A tyrosine on a strand of the target, a CENP-V/GFA domain-containing protein from Gammaproteobacteria, stood out in this site because both CDR1 and CDR2 of the starting nanobody leaned on it. Nothing here rests on a binding measurement: every structure and outcome was predicted.

Target sequence: MTLRCDCGNLEVTAPLPEQVTACNCGICRRYAALWAYYAPGEVTLRVGEAGVALWQRGDREIEFVRCARCGCVSHYRTLSGDPEPLIALNTRLAEPALAGVPVRQADNAWR

Starting nanobody: QVQLVESGGGVVQPGRSLRLSCAASGFTFTVLTMGWYRQAPGKQRELVARIFLSSSSRNYADSVKGRFTISRDNSKNTMYLQMNSLKPEDTAVYYCAAREIDPFLRLYNHWGQGTQVTVSS

A model of the two together, with the target as the first chain:
């Protein structure tokens, strides 16, 4: 599976996921993201000369990464020093678009 | 409350096998990973094996690679650790673990009570 931002500055390569997660929390809804979760060692990230922009929420346990040129959000990851690192890929950026991959709904409306 | 309940521990001879089970319930948020950790007396708790929900990727400690297999039954929220070719060095309390993420993107680590595995001649 290859993810690309619109301008080509970011490219992410990882195994094809068996399912993706649609979360309805505030930021996930605004990004319209479909997340697949990986160990960092399974993911290859290429960053072009435009670089990335970062956004951390809450207790600074994770950070979102987006292309600094076109703004596409490619992933979020646990911060350095986390004993159980992970990376969530935004599969909306997949080329070609994912087909036939089940979507798990992460519903937080029950609060 | 999240509950993780381990079973299948015991005393076995070197070279034998055991299968650990973890029954999980009470998750409120999105579960990202499930796994097994172990702690021998006087040592820090260490990762044995974990599985990522989306990729079905599995991580193993080098010391158990090729001998242990993690698996999950999605329909029952049950996770297993098949432990083959057990060695005295595998003696430890084995803990089931899970990691959730909430709507504010906070991470929560959950632990079971542990099950003792003793490998001795």
């Amino acid at each position: 599976m290859t993810l690309r931002c619109d301008c080509g500055n970011l490219e992410v390569t990882a195994p094809l996921p068996e399912q993706v997660t649609a979360c309805n929390c505030g930021i996930c809804r605004r990004y319209a993201a479909l997340w697949a979760y990986y160990a960092p060692g399974e993911v290859t990230l290429r960053v072009g000369e435009a670089g990335v922009a970062l956004w951390q929420r809450g207790d600074r346990e994770i950070e979102f990464v987006r292309c600094a040129r076109c703004g596409c959000v490619s992933h979020y990851r646990t911060l350095s020093g986390d004993p159980e690192p992970l990376i969530a890929l935004n599969t909306r950026l997949a080329e070609p678009a994912l087909a036939g991959v089940p979507v798990r709904q992460a519903d937080n409306a029950w609060r | 409350q999240v509950q993780l309940v381990e079973s299948g521990g015991g005393v076995v001879q070197p070279g034998r096998s055991l299968r650990l089970s973890c029954a999980a319930s009470g998750f409120t948020f999105t579960v990202l990973t499930m796994g097994w950790y172990r702690q021998a007396p006087g040592k820090q708790r260490e990762l044995v094996a974990r599985i990522f929900l989306s990729s079905s990727s599995r991580n193993y400690a080098d010391s158990v690679k090729g001998r242990f297999t993690i698996s999950r039954d999605n329909s029952k929220n049950t996770m297993y650790l098949q432990m083959n070719s057990l060695k005295p060095e595998d003696t430890a309390v084995y803990y089931c673990a899970a990691r959730e993420i909430d709507p504010f993107l906070r991470l929560y680590n959950h632990w079971g009570q542990g099950t003792q595995v003793t490998v001795s001649s």

Numbering is sequential along each chain and follows no antibody scheme. The tyrosine was target Tyr37. Elsewhere, the binder's CDR3 touched the target's Arg57 to Phe64 stretch and its acidic Asp82 and Glu84. Each design was made from, and compared with, the best sequence up to that point, called the parent sequence.

The first design, p.Phe52Asn with p.Ser54Asn in CDR2, gave a predicted loss. Binder Phe52 had rested against target Tyr37, Tyr38, Ala39 and Leu86, while Ser54 had hydrogen-bonded to the backbones of target Gln19 and Tyr37. The variant could not be placed reliably, but a polar amide was plausibly a poor substitute for the ring on that largely hydrophobic patch. It was discarded.

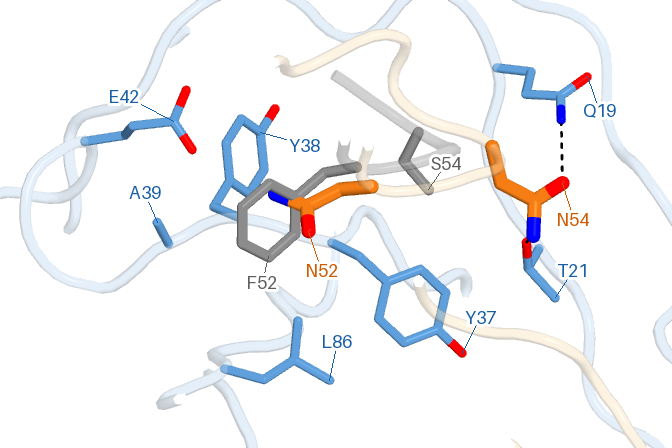
Mutations p.Phe52Asn and p.Ser54Asn near target Gln19, Tyr37 and Tyr38, with old side chains gray, new ones orange and target residues blue. In every panel, a dashed line is a polar contact in that particular model; a bond that most other predictions lack is treated as absent in the text.

Pairing p.Val31Ile with p.Arg106Gln left the prediction about level. Either residue at CDR1 position 31 only grazed target Arg104. In CDR3, Gln106 hydrogen-bonded to target Asp59 where arginine had packed against it, apparently an even trade. Neither mutation was kept.

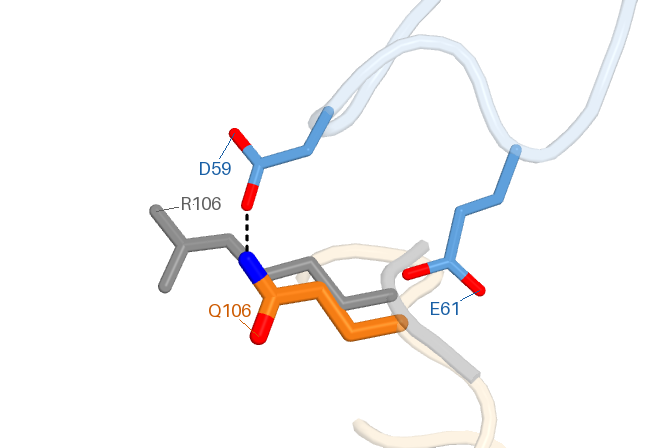
Mutation p.Arg106Gln beside target Asp59 and Glu61.

The CDR3 mutations p.Ile101Met and p.Pro103Gln made no appreciable predicted difference and were dropped. Methionine, also hydrophobic, took over isoleucine's contact with target Tyr76. Gln103 stayed against target Asn108 but gave up proline's contact with Arg111, while new contacts appeared elsewhere, including a hydrogen bond from binder Thr33 to target Glu84.

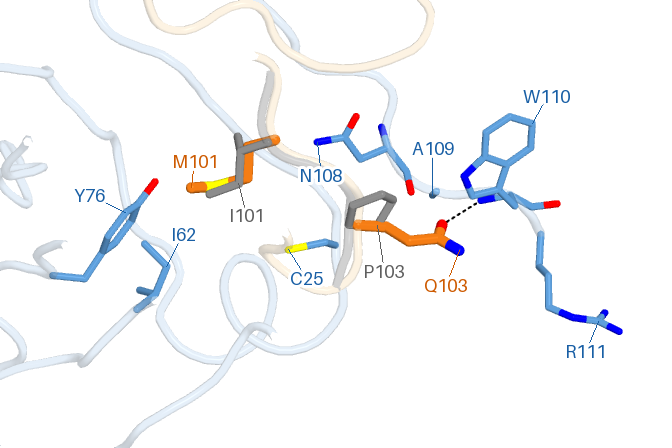
Mutations p.Ile101Met and p.Pro103Gln with target Tyr76, Asn108 and Arg111.

Combining p.Ser54Met in CDR2 with p.Leu107Tyr in CDR3 brought a predicted loss, so neither was retained. Binder Ser54 had lain close against the target backbone, and Leu107 had held target Glu61 through packing and a backbone hydrogen bond. Either larger side chain may have crowded its spot, though no dependable model emerged to show which.

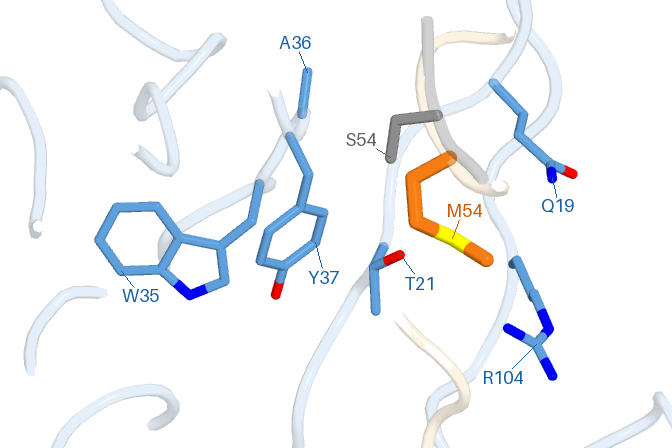
Mutation p.Ser54Met among target Gln19, Thr21 and Tyr37.

With p.Thr33Asp, p.Phe52Leu and p.Leu53Val together, the prediction was essentially unchanged. Binder Leu52 still covered target Tyr38, Ala39 and Leu86, though not Tyr37, suggesting that a smaller hydrophobe could do much of the ring's job. Val53 remained marginal to target Gln19, and Asp33 in CDR1 put a negative charge near target Glu84 without an evident net penalty. The parent sequence stayed.

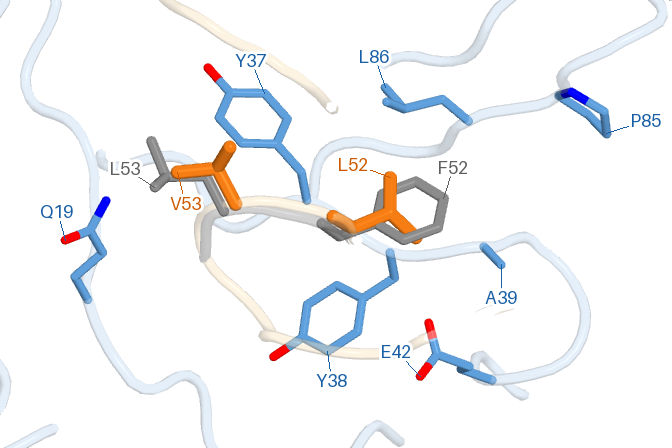
Mutations p.Phe52Leu and p.Leu53Val with target Gln19, Tyr38 and Leu86.

Next, p.Leu32His with p.Phe52Gln produced a predicted loss and was set aside. Leu32 in CDR1 had shared target Tyr37 and Leu86 with binder Phe52. The new arrangement was uncertain, but making both residues more polar probably weakened their hydrophobic cover.

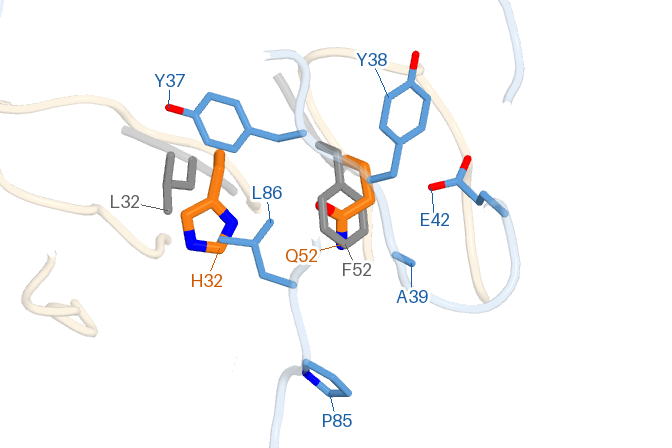
Mutations p.Leu32His and p.Phe52Gln around target Tyr37 and Leu86.

The CDR2 pair p.Leu53Ser and p.Ser56Gly came out roughly even and was not adopted. Where leucine had only brushed target Gln19, Ser53 made a backbone hydrogen bond to it. Gly56 gave up serine's hydrogen bond and packing with target Glu18, at no apparent net cost.

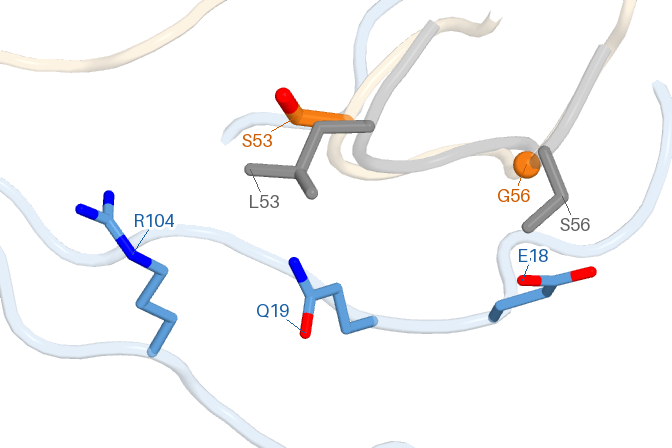
Mutations p.Leu53Ser and p.Ser56Gly near target Glu18 and Gln19.

For p.Ser57Arg with p.Arg99His, the result was a predicted loss, and the parent sequence stood. Ser57 in CDR2 had hydrogen-bonded to target Glu42, and Arg99 in CDR3 had formed salt bridges with target Asp82 and Glu84. A shorter, mostly neutral histidine would struggle to replace those bridges, although without a trustworthy structure the bulky Arg57 remained a suspect too.

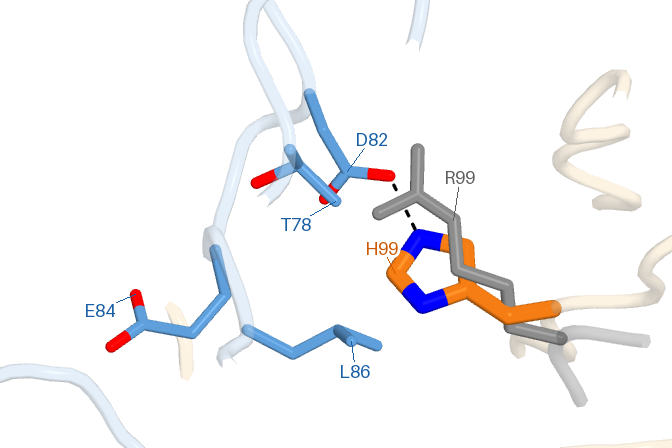
Mutation p.Arg99His facing target Asp82 and Glu84.

When p.Leu53Ser was paired with p.Ser55Ile, the design showed a predicted gain and became the parent sequence. Binder Ser53 again bonded through its backbone to target Gln19. Ile55 surrendered serine's hydrogen bond to the target Tyr37 backbone but packed against Pro17 as well as Tyr38. Either change could have been responsible.

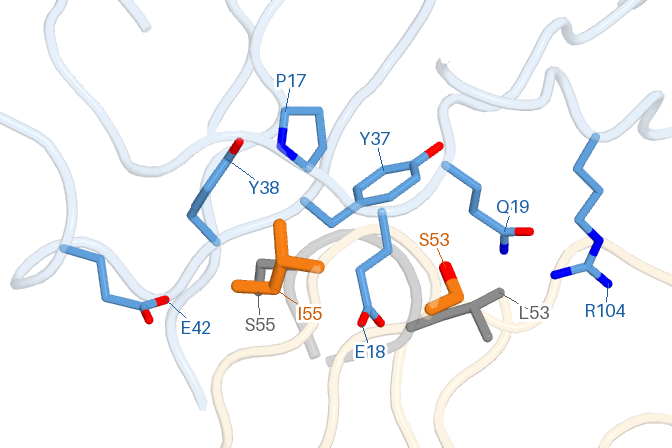
Mutations p.Leu53Ser and p.Ser55Ile with target Pro17, Gln19 and Tyr38.

The reversion p.Ile55Ser, together with p.Phe104His in CDR3, yielded a predicted gain, and both were carried forward. Phenylalanine had scarcely reached target Arg57, whereas His104 made a backbone-to-backbone hydrogen bond with target Asp59. That bond may have outweighed the packing lost at binder position 55 and the approach of binder Asp102 to the like-charged Asp59.

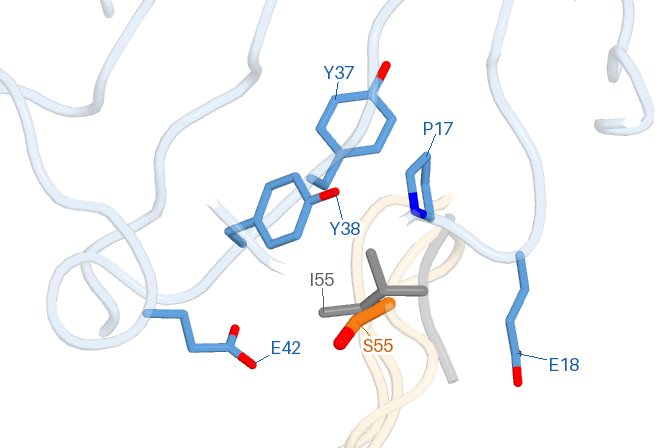
Mutation p.Ile55Ser near target Pro17, Glu18 and Tyr38.

A design carrying p.Leu32Lys and p.Phe52Leu suffered a large predicted loss and was rejected. Both original residues had pressed on target Tyr37, and the variant had no convincing placement. Since Leu52 had been tolerated in an earlier background, the likelier cause was lysine's charge on the hydrophobic surface of target Tyr37 and Leu86.

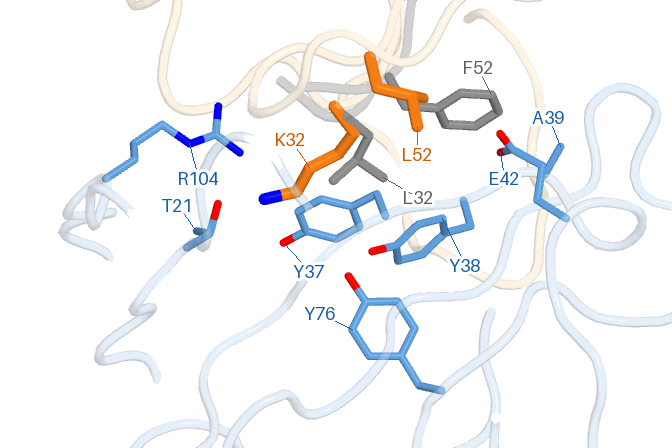
Mutations p.Leu32Lys and p.Phe52Leu, laid onto the parent sequence's pose, by target Tyr37 and Tyr38.

Introducing p.Thr30Asp, p.Leu32Phe and p.Ser54Trp led to a large predicted loss, and none was kept. Thr30 in CDR1 had contacted target Ala106 and Asn108, Leu32 had covered target Tyr37 and Leu86, and Ser54 had nestled against target Ala36 amid backbone hydrogen bonds. Tryptophan seemed too big for that space, but the model was too uncertain to apportion blame.

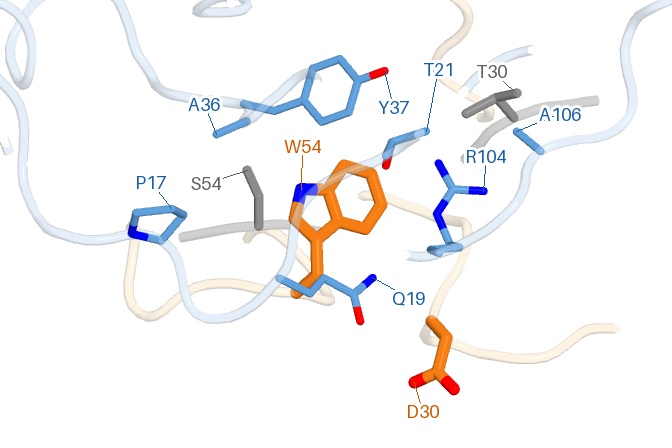
Mutations p.Ser54Trp and p.Thr30Asp with target Ala36, Tyr37 and Ala106.

Together, p.Val31Trp and p.Ser53Tyr were neutral in the prediction, leaving the parent sequence in place. Their backbone hydrogen bonds, to target Arg104 and Gln19 respectively, survived. Tyr53 exchanged serine's hydrogen bond to Arg104 for packing against target Gln19, Tyr37 and Arg104, so these two positions apparently had room for rings.

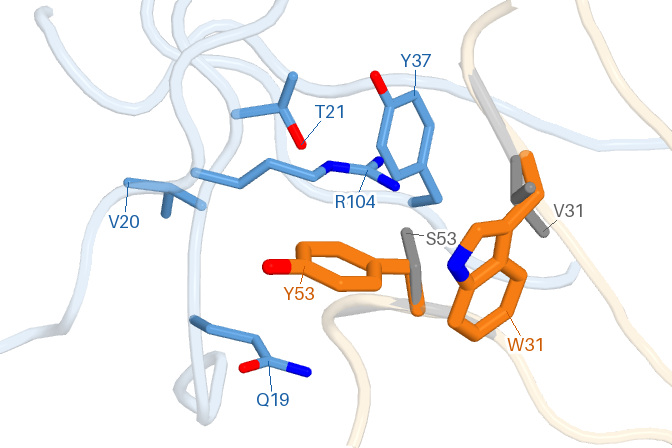
Mutations p.Val31Trp and p.Ser53Tyr beside target Gln19, Tyr37 and Arg104.

The pair p.Thr30Ser and p.Pro103His registered a predicted loss and was dropped. Binder Ser30 lost threonine's grip on target Ala106 and Asn108, and hydrogen bonds from binder Val31 and Ser53 to target Arg104 disappeared. His103 kept proline's contacts and added a bond to the target Arg111 backbone, seemingly too little compensation.

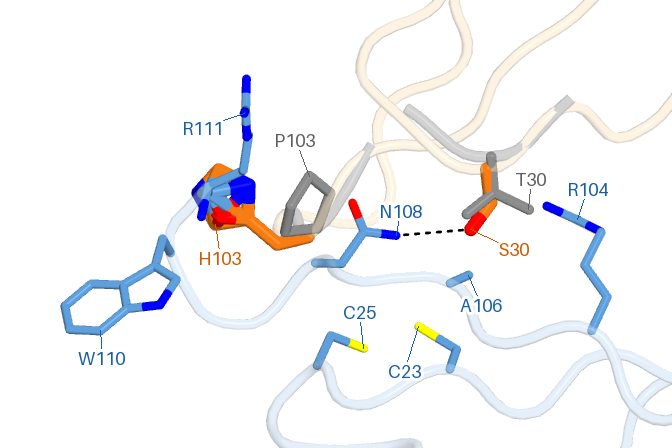
Mutations p.Thr30Ser and p.Pro103His near target Ala106, Asn108 and Arg111.

From p.Phe52His, p.Ser56Thr and p.Leu105Asp came a predicted gain and a new parent sequence. In CDR3, Asp105 lost leucine's contact with target Ile27 but kept Arg57, Ile62 and Phe64, adding a salt bridge to Arg57 and a backbone hydrogen bond with Glu61. Binder His52 preserved the ring's packing, and Thr56 stayed against target Glu18. The new charge pair was an attractive explanation, though not isolated here.

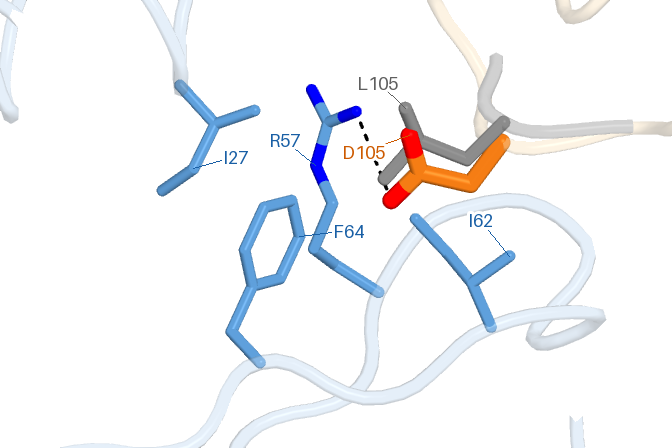
Mutation p.Leu105Asp among target Ile27, Arg57, Ile62 and Phe64.

Changing CDR2 with p.Ser55Asp, p.Ser57Arg and p.Arg58Lys caused a large predicted loss, and all were discarded. Ser55 had touched target Tyr38 and Ser57 had bonded to target Glu42, while Arg58 hardly reached the target. No reliable complex resulted, but aspartate may have been repelled by target Glu18 and Glu42, and Arg57 had now featured in two losing binders.

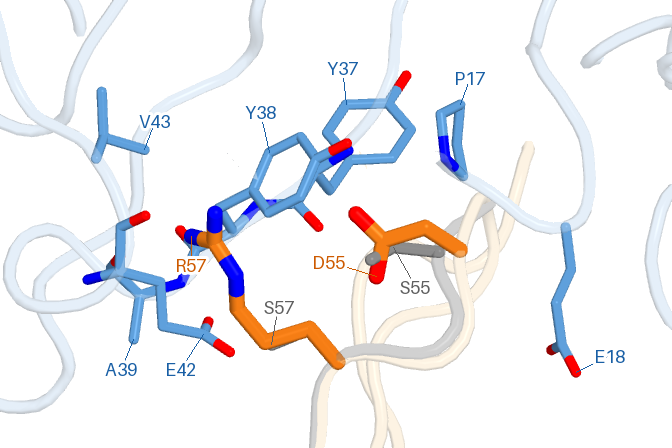
Mutations p.Ser55Asp and p.Ser57Arg, laid onto the parent sequence's pose, near target Glu18, Tyr38 and Glu42.

Applying p.His52Phe with p.Asp105Phe meant a predicted loss, so the parent sequence held. Binder Phe105 packed widely, against target Cys25, Ile27, Cys28, Ile62, Phe64 and Tyr76, yet forfeited the Arg57 salt bridge and the Glu61 backbone bond. Phe52 kept histidine's contacts except target Leu86. Broader hydrophobic contact apparently could not replace the polar pairing.

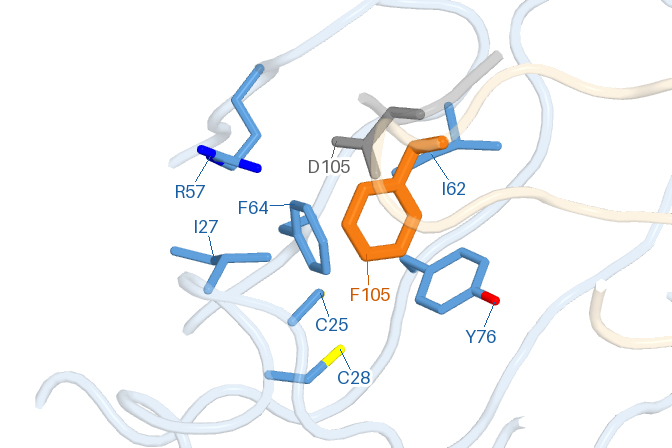
Mutation p.Asp105Phe with target Ile27, Arg57, Phe64 and Tyr76.

Accompanied instead by p.Thr56Gly, p.His52Phe delivered a predicted gain, and both were kept. Gly56 nearly let go of target Glu18, but binder Ser55 gained a backbone bond to it and Ser54 bonded to target Thr21, while bonds from Ser53 to target Gln19 and Ser54 to target Tyr37 lapsed. Glycine's flexibility may have let CDR2 resettle. Phe52 made the same contacts as in the preceding design, pointing to Phe105 as the cause of that loss.

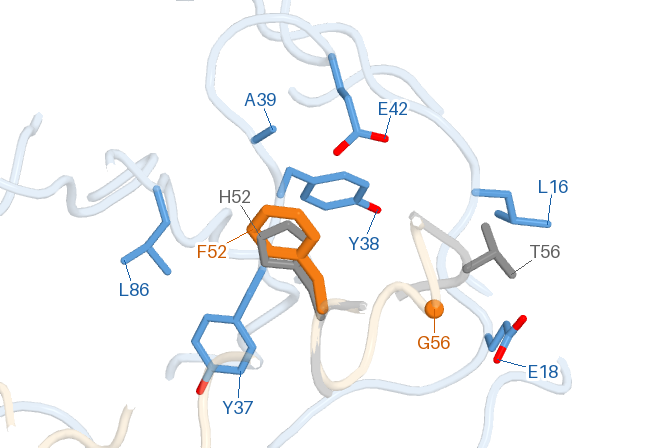
Mutations p.His52Phe and p.Thr56Gly by target Glu18, Tyr37 and Tyr38.

That design was the best overall, a large predicted gain over the start, from which it differed by p.Leu53Ser, p.Ser56Gly, p.Phe104His and p.Leu105Asp.

Final nanobody: QVQLVESGGGVVQPGRSLRLSCAASGFTFTVLTMGWYRQAPGKQRELVARIFSSSGSRNYADSVKGRFTISRDNSKNTMYLQMNSLKPEDTAVYYCAAREIDPHDRLYNHWGQGTQVTVSS

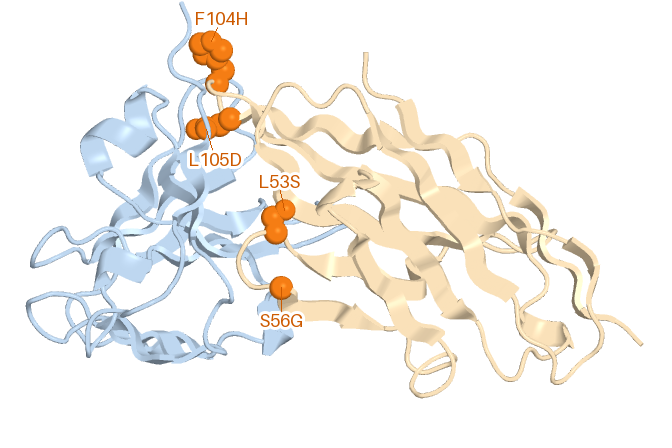
The final complex, with the target pale blue, the binder pale orange and side chains that differ from the start as orange spheres.

Around target Tyr37, the predictions favored leucine at binder position 32 and a ring at 52, where leucine was also tolerated. They favored small CDR2 residues along the target backbone, notably Ser54, with Ser57 bonding to target Glu42, and in CDR1 they favored Thr30 beside target Asn108. In CDR3, the preferred arrangement had Arg99 facing target Asp82 and Glu84, a hydrophobe at 101 on target Tyr76, Asp105 paired with target Arg57, and backbone bonds from positions 104, 105 and 107 to target Asp59 and Glu61.

Because mutations came in groups, the things to avoid were inferred: charge or extra bulk at binder position 32, amides at 52, larger residues at 54, aspartate at 55, arginine at 57, and giving up the salt bridges at 99 or 105.